Substitutions in a minibinder against a YbhB/YbcL family protein

The target is a YbhB/YbcL family Raf kinase inhibitor-like protein from Actinomycetota.

Target sequence: MSLDRPVSPNPYDLLPQVPSFTVTSDDVTDGRPLKDDQVAAKGDTSPQLSWSGAPQGTKSYTVTCFDPDAPTPSGFWHWVLVDLPAECTSLPAGIGSEAADLPGNAFMCRNDVGTKAFTGAAPPEGDQVHRYFFVVHAVTEDSLGVDSDASPAVVSFNLAFKTAGRAILQGTYQH

Starting binder: SEFEREFRELMRGQQRAFEELMRAKEEFMRKYGLEDDPRAMAQAERIVEYFLRMSGHQLERFLERFEERLQ

Computed backbone of the complex, before any changes:
């Protein structure tokens, strides 16, 4: 078995399929370990992201960071940033802080430590390698239709019905 | 035992997460008037199936980690 083989399936292979588009980062290299900047106990800073090629009809973007490998019942949501305007095609490093000025009417929902921000990787010591999926969701409406206290389940149902495409960048981390 | 406690915590957490998912589904379907739309219901069922498959993998991973600790 390859060292890079996930323990469980890629969640985005199990969800209803949508067209893909491109996301890149100055801070995260697809399939590679996260840097200290993205680790909760270290830099705890959201990565730079750039994306292109979203489907026609995209009216807003949602950006998420999800760890399906966490020992929690439904994985661990590190970042939920909704309602980015359609002209937004990049985010600077650190935009996921509670104090950051977000483009347009964008806002962050609570992550799984309870803050409206990005929280970095924090897998349990001795656990297997965790995957961190940074996903740009191309949304067909100018708002996802949620508020900042929406649960991951509420966000997921709105994304399932309103997403026209995904761009996915995967980092890894192990303590 | 530690295994029994950890297993019980996982199962209770999964039950609570499933209940939250079902409430979110019902709320979404009602908000958008989709309760009688077969295509919307099929899509909602795919999301529930996704959750159940991921919960199943979480359980398998828990059991594998327990077996590794016994070796």
């Amino acid at each position: 078995m390859s060292l890079d083989r996930p323990v469980s399936p890629n969640p985005y292979d199990l969800l209803p399929q949508v067209p893909s588009f491109t996301v890149t980062s100055d801070d995260v290299t697809d399939g590679r370990p996260l840097k200290d900047d993205q680790v909760a106990a270290k830099g705890d800073t959201s990565p730079q992201l750039s994306w292109s090629g979203a489907p026609q009809g995209t009216k807003s973007y949602t950006v998420t960071c999800f760890d399906p490998d966490a020992p929690t019942p439904s994985g661990f949501w590190h970042w939920v940033l909704v309602d980015l305007p359609a002209e937004c095609t990049s985010l600077p490093a650190g935009i996921g802080s509670e104090a950051a000025d977000l483009p347009g009417n964008a806002f962050m929902c609570r992550n799984d430590v309870g803050t409206k921000a990005f929280t970095g990787a924090a897998p349990p010591e001795g656990d297997q390698v965790h995957r961190y999926f940074f996903v740009v969701h191309a949304v067909t409406e100018d708002s996802l239709g949620v508020d900042s206290d929406a649960s991951p389940a509420v966000v997921s149902f709105n994304l399932a019905f309103k997403t026209a495409g995904r761009a996915i960048l995967q980092g890894t981390y192990q303590h | 035992s530690e295994f029994e406690r950890e297993f019980r915590e996982l199962m209770r957490g999964q039950q609570r997460a499933f209940e939250e998912l079902m409430r979110a589904k019902e709320e979404f379907m009602r908000k958008y008037g989709l309760e009688d739309d077969p295509r919307a219901m099929a899509q909602a069922e795919r999301i529930v199936e996704y959750f159940l498959r991921m919960s199943g993998h979480q359980l398998e991973r828990f059991l594998e980690r327990f077996e590794e600790r016994l070796q």

Every structure and binding effect here is a computed estimate, presumably sensible but never measured.

The first candidate carries F51R, and computed binding falls far below that of the starting design, our initial baseline. F51, on the binder's second helix, only grazes the target's S74, yet with arginine there the binder cannot be placed reliably. The target's W77 and P152 lie nearby, so a charge probably suits these surroundings poorly.

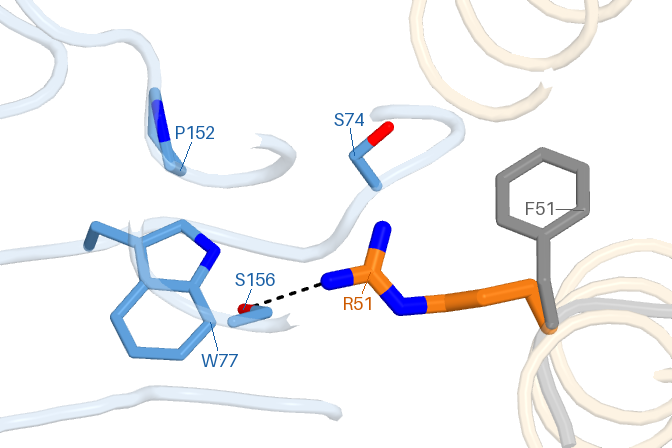
F51R beside target S74, W77, P152 and S156, with the old side chain in gray, the new one in orange and target residues in blue. Here and below, any dashes link polar atoms that lie close in one sampled model; the text counts only contacts that most of the models share.

Next door, Y50F is predicted to stabilize the complex. The tyrosine lies against the target's P11, L14 and L15, and phenylalanine trades L14 for F66. Dropping the hydroxyl plausibly lets the ring settle into this hydrophobic patch without burying a polar group. Elsewhere, binder A40, A44 and M54 gain contacts with target F161, F157 and P68 respectively, while binder H57 leaves target P9 and binder Q58 loses its hydrogen bonds to the target backbone. Y50F joins the baseline.

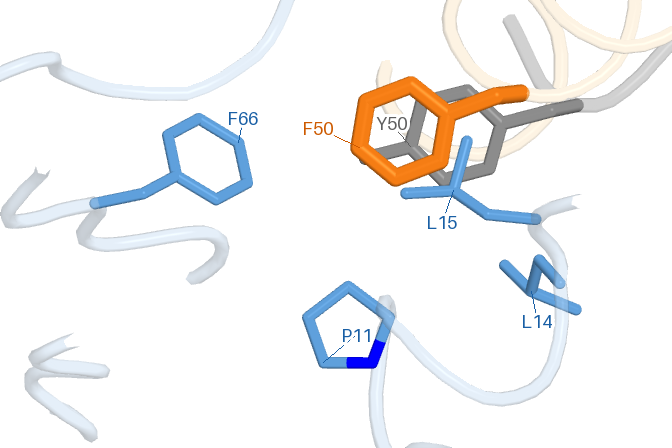
Y50F with target P11, L14, L15 and F66.

With V48A, also in the second helix, computed binding drops sharply. The valine makes only glancing contact with target F157, which hardly explains why the alanine variant has no dependable placement. Valine's extra bulk may support the packing between the binder's own helices.

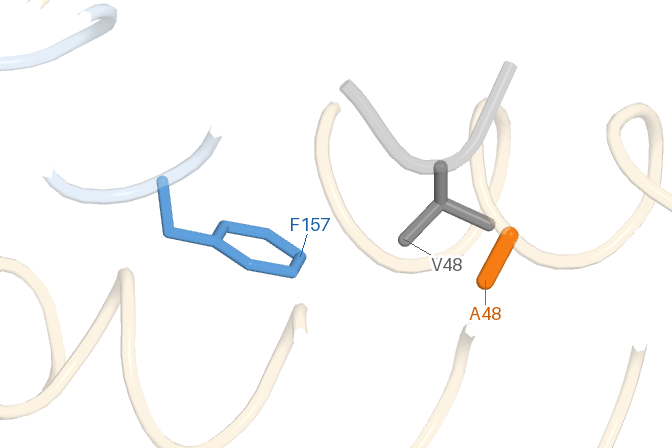
V48A near target F157, with the variant superimposed on the earlier design's pose.

K25G, in the first helix, is predicted to destabilize the complex severely. The lysine rests against target F157, presumably through its aliphatic stem, and with glycine the binding mode becomes uncertain. Glycine removes that surface and is also a poor helix former, and either could matter.

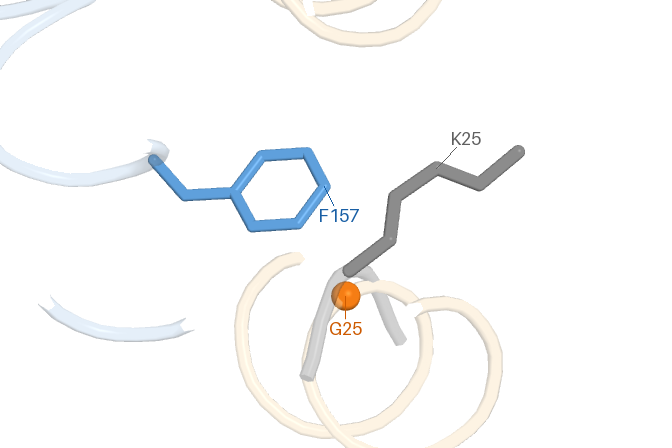
K25G near target F157, with the variant overlaid on the earlier design's pose.

In the loop between the binder's helices, L34F sends computed binding steeply down. Leucine contacts target F161, whereas the phenylalanine variant yields no trustworthy complex. Both side chains are hydrophobic, so the likely problem is size or shape.

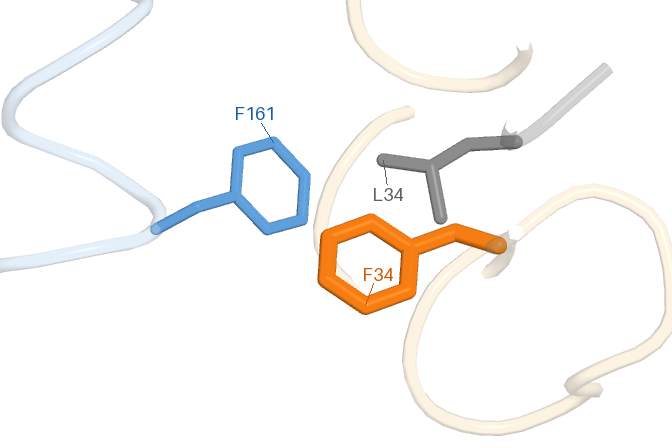
L34F alongside target F161.

The charge reversal R61E, in the second helix, costs a great deal of computed binding. Arginine forms salt bridges with the target's D69 and D127, hydrogen bonds to the D69 backbone and leans on Q128. Glutamate manages only a hydrogen bond to Q128, and its carboxylate is probably repelled by the two aspartates. A new contact between binder Q43 and target A160 does not make up the difference.

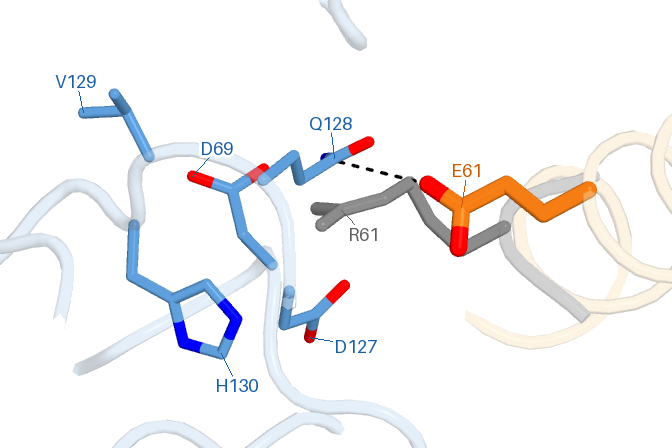
R61E among target D69, D127, Q128, V129 and H130.

Back on the first helix, A24Y greatly destabilizes the predicted complex. Alanine fits against the target's A153, V154 and F157, and with tyrosine no clear docking emerges. The two proteins seem to approach too closely here to admit a ring.

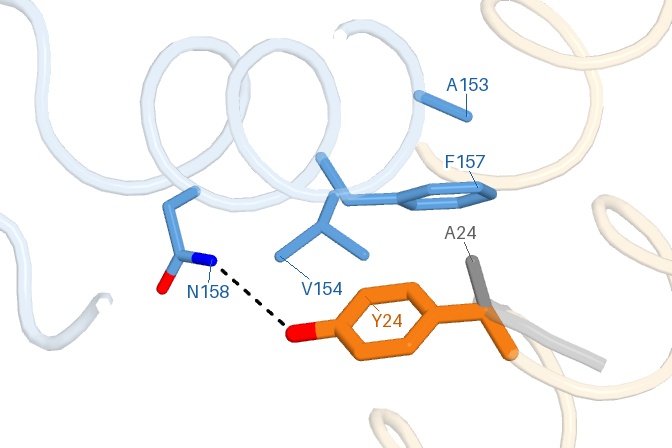
A24Y with target A153, V154, F157 and N158.

The loop substitution L34I lowers computed binding by a wide margin. Leucine's contact with target F161 gives way to a complex too uncertain to interpret. Isoleucine is the same size but branches closer to the backbone, so together with L34F this suggests that the position depends on leucine's particular shape.

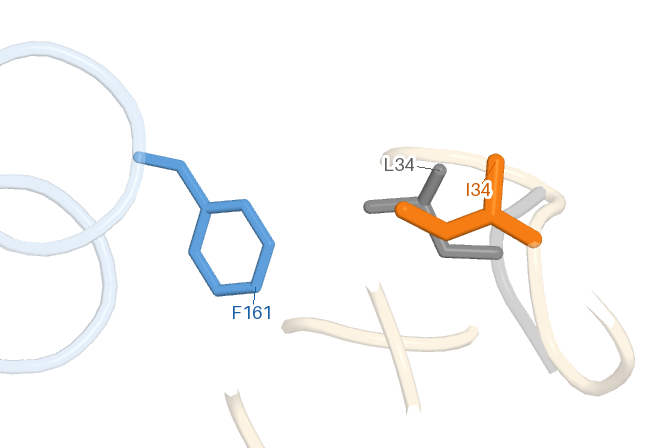
L34I near target F161, with the variant placed on the earlier design's pose.

Q43F, in the second helix, is predicted to be strongly destabilizing. Glutamine touches the target's P16 and F161 and hydrogen bonds to the backbone of A160. Phenylalanine touches the same residues but cannot form that bond, which may leave a backbone group buried without a partner. Contacts also shift along the helix: among other changes, binder I47 gains target P16, while binder F50 loses target F66 and binder M54 loses target S74.

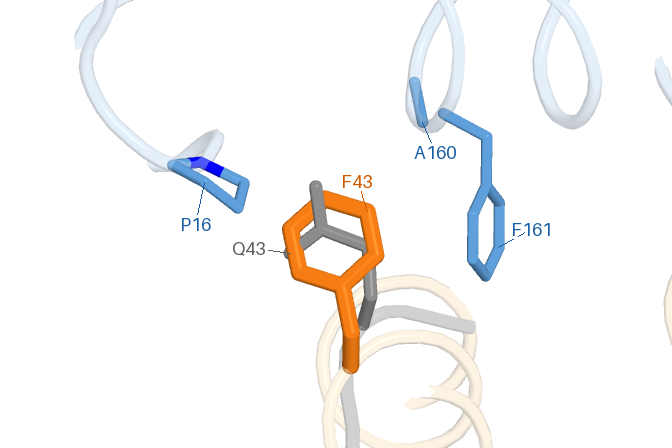
Q43F with target P16, A160 and F161.

Computed binding goes down with Q58K, further along the same helix. Glutamine lies along the target loop at P71, T72 and P73. Lysine keeps these contacts and adds hydrogen bonds to the backbone of target P68 and A70. However, binder F50 and M54 lose target F66 and S74 respectively, and binder R61 loses its bond to the target's D69 backbone. The new bonds may not repay the cost of tucking a charge against this loop.

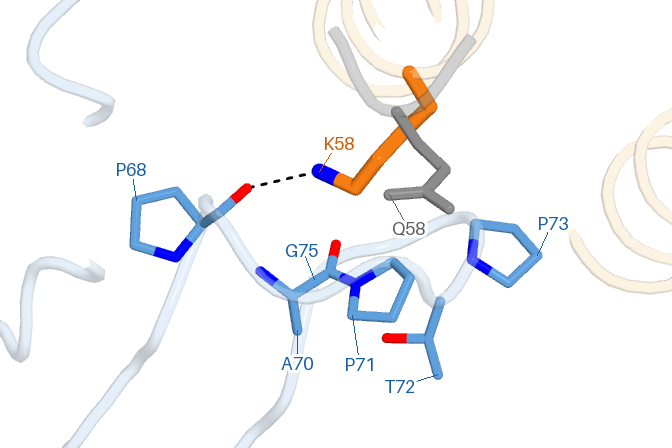
Q58K with target P68, A70, P71, T72, P73 and G75.

G13Q, in the first helix, raises computed binding. Glycine and glutamine both merely brush target P73, and the only added contact is a distant one, between binder H57 and target D69. The contacts thus explain little, though replacing a glycine may steady the helix. The baseline now carries G13Q/Y50F.

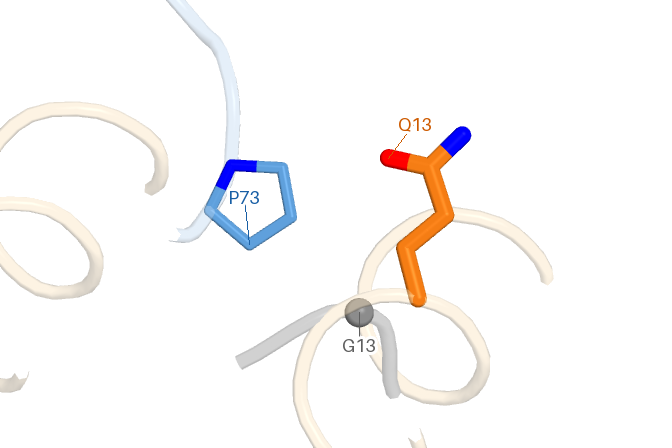
G13Q next to target P73.

On this baseline, K25M brings a large fall in computed binding. Methionine could in principle mimic the lysine stem against target F157, but the variant finds no convincing position on the target. Since glycine fares badly too, lysine's charged tip may matter along with its stem, although no target partner for that charge is evident.

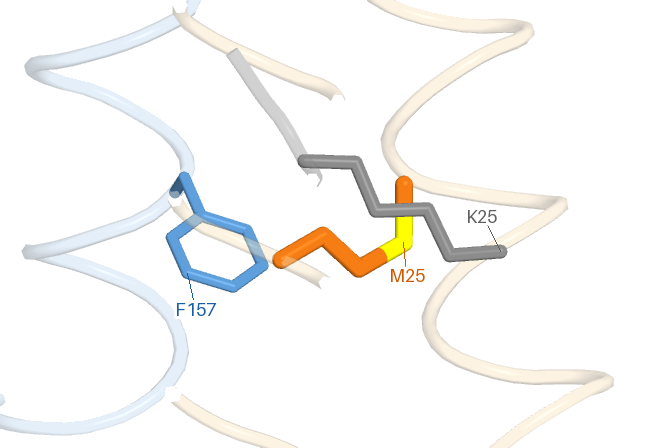
K25M next to target F157.

Q58K, now in the presence of G13Q, is again predicted to destabilize the complex. Lysine makes the same hydrogen bonds to the backbone of target P68 and A70, but this time gives up glutamine's contacts with P71, T72 and P73. Binder Q14 gains target P73, binder H57 moves from target D69 to P6, and binder E64 leaves target R5. The side effects differ between the two Q58K candidates while the outcome agrees, which points to the lysine itself.

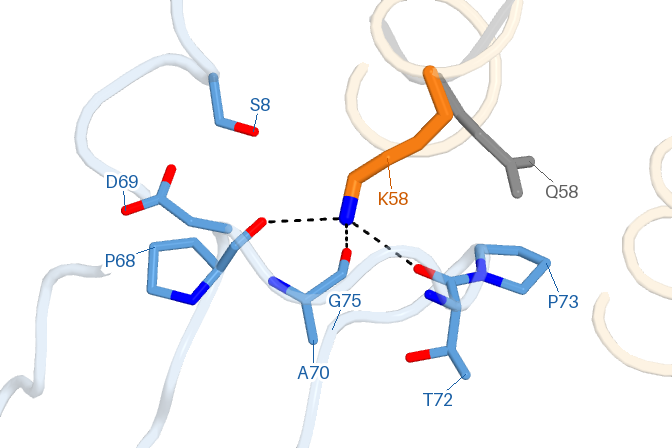
Q58K with target S8, P68, D69, A70, T72, P73 and G75, with the old binder superimposed on the new pose.

With R53E, in the second helix, computed binding goes up. Both side chains rest against target L14, but binder H57, one turn away, now hydrogen bonds to target D69 where it previously just touched it. Glutamate may help orient the histidine or ease repulsion among the helix's arginines. R53E is carried into the baseline.

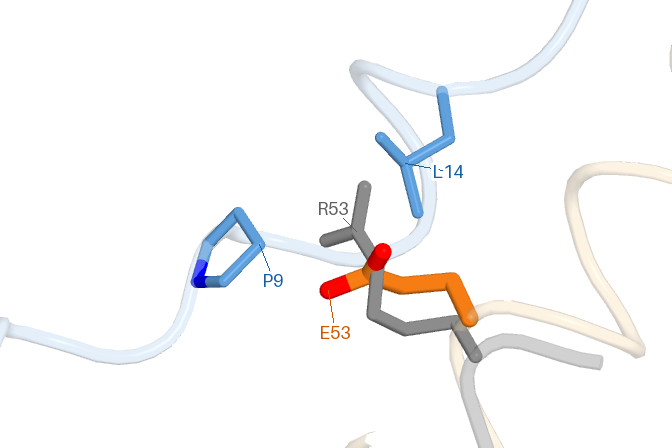
R53E with target P9 and L14.

R46Y, earlier in that helix, takes computed binding far down. Tyrosine contacts target P16 just as arginine does, so the local picture offers no explanation. Further away, binder H57 swaps its hydrogen bond to target D69 for contact with S8, binder R65 loses its salt bridge to target D127, and binder Q13 leaves target P73. The ring may shift how the whole binder sits.

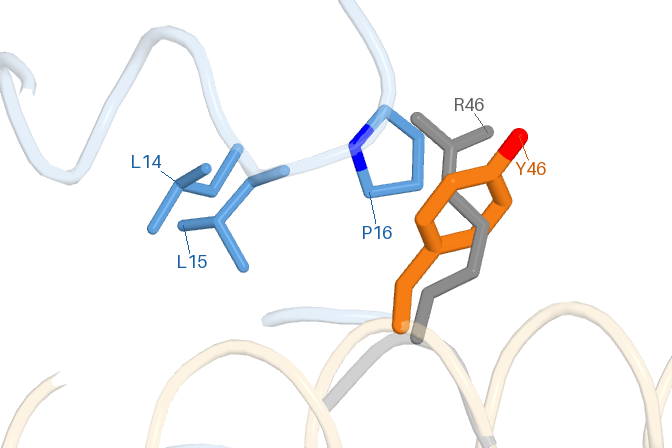
R46Y with target L14, L15 and P16.

The best candidate overall is G13Q/Y50F/R53E, with computed binding far above that of the start and a confidently predicted interface.

Final binder: SEFEREFRELMRQQQRAFEELMRAKEEFMRKYGLEDDPRAMAQAERIVEFFLEMSGHQLERFLERFEERLQ

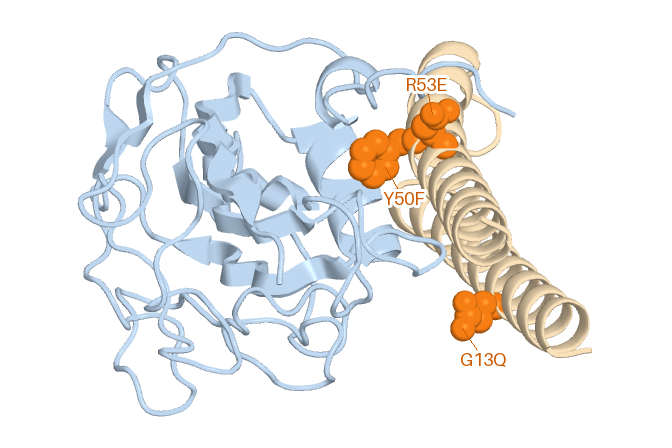
The final complex, with the target in pale blue, the binder in pale orange and side chains that differ from the start as orange spheres.

The predictions favor a binder that covers the target's helical face around A153, F157 and F161 with closely fitted side chains. On the binder, that means a small alanine at 24, lysine at 25, leucine at 34 and valine at 48, alongside the untested hydrophobic contacts of L21, F28 and I47. Phenylalanines at binder positions 50 and 51 suit the neighboring nonpolar surface around target L15, F66 and W77.

The favored polar side chains on the binder are glutamine at 43, bonding to the target's A160 backbone, glutamine at 58, along the target's P71 to P73 loop, and arginine at 61, bridging target D69 and D127. At the margins, glutamine is preferred to glycine at 13, and glutamate to arginine at 53. The predictions argue against aromatic rings at 24, 34, 43 and 46, positive charge at 51 or 58, and negative charge at 61. They also warn against assuming that mild substitutions such as K25M, L34I or V48A are harmless.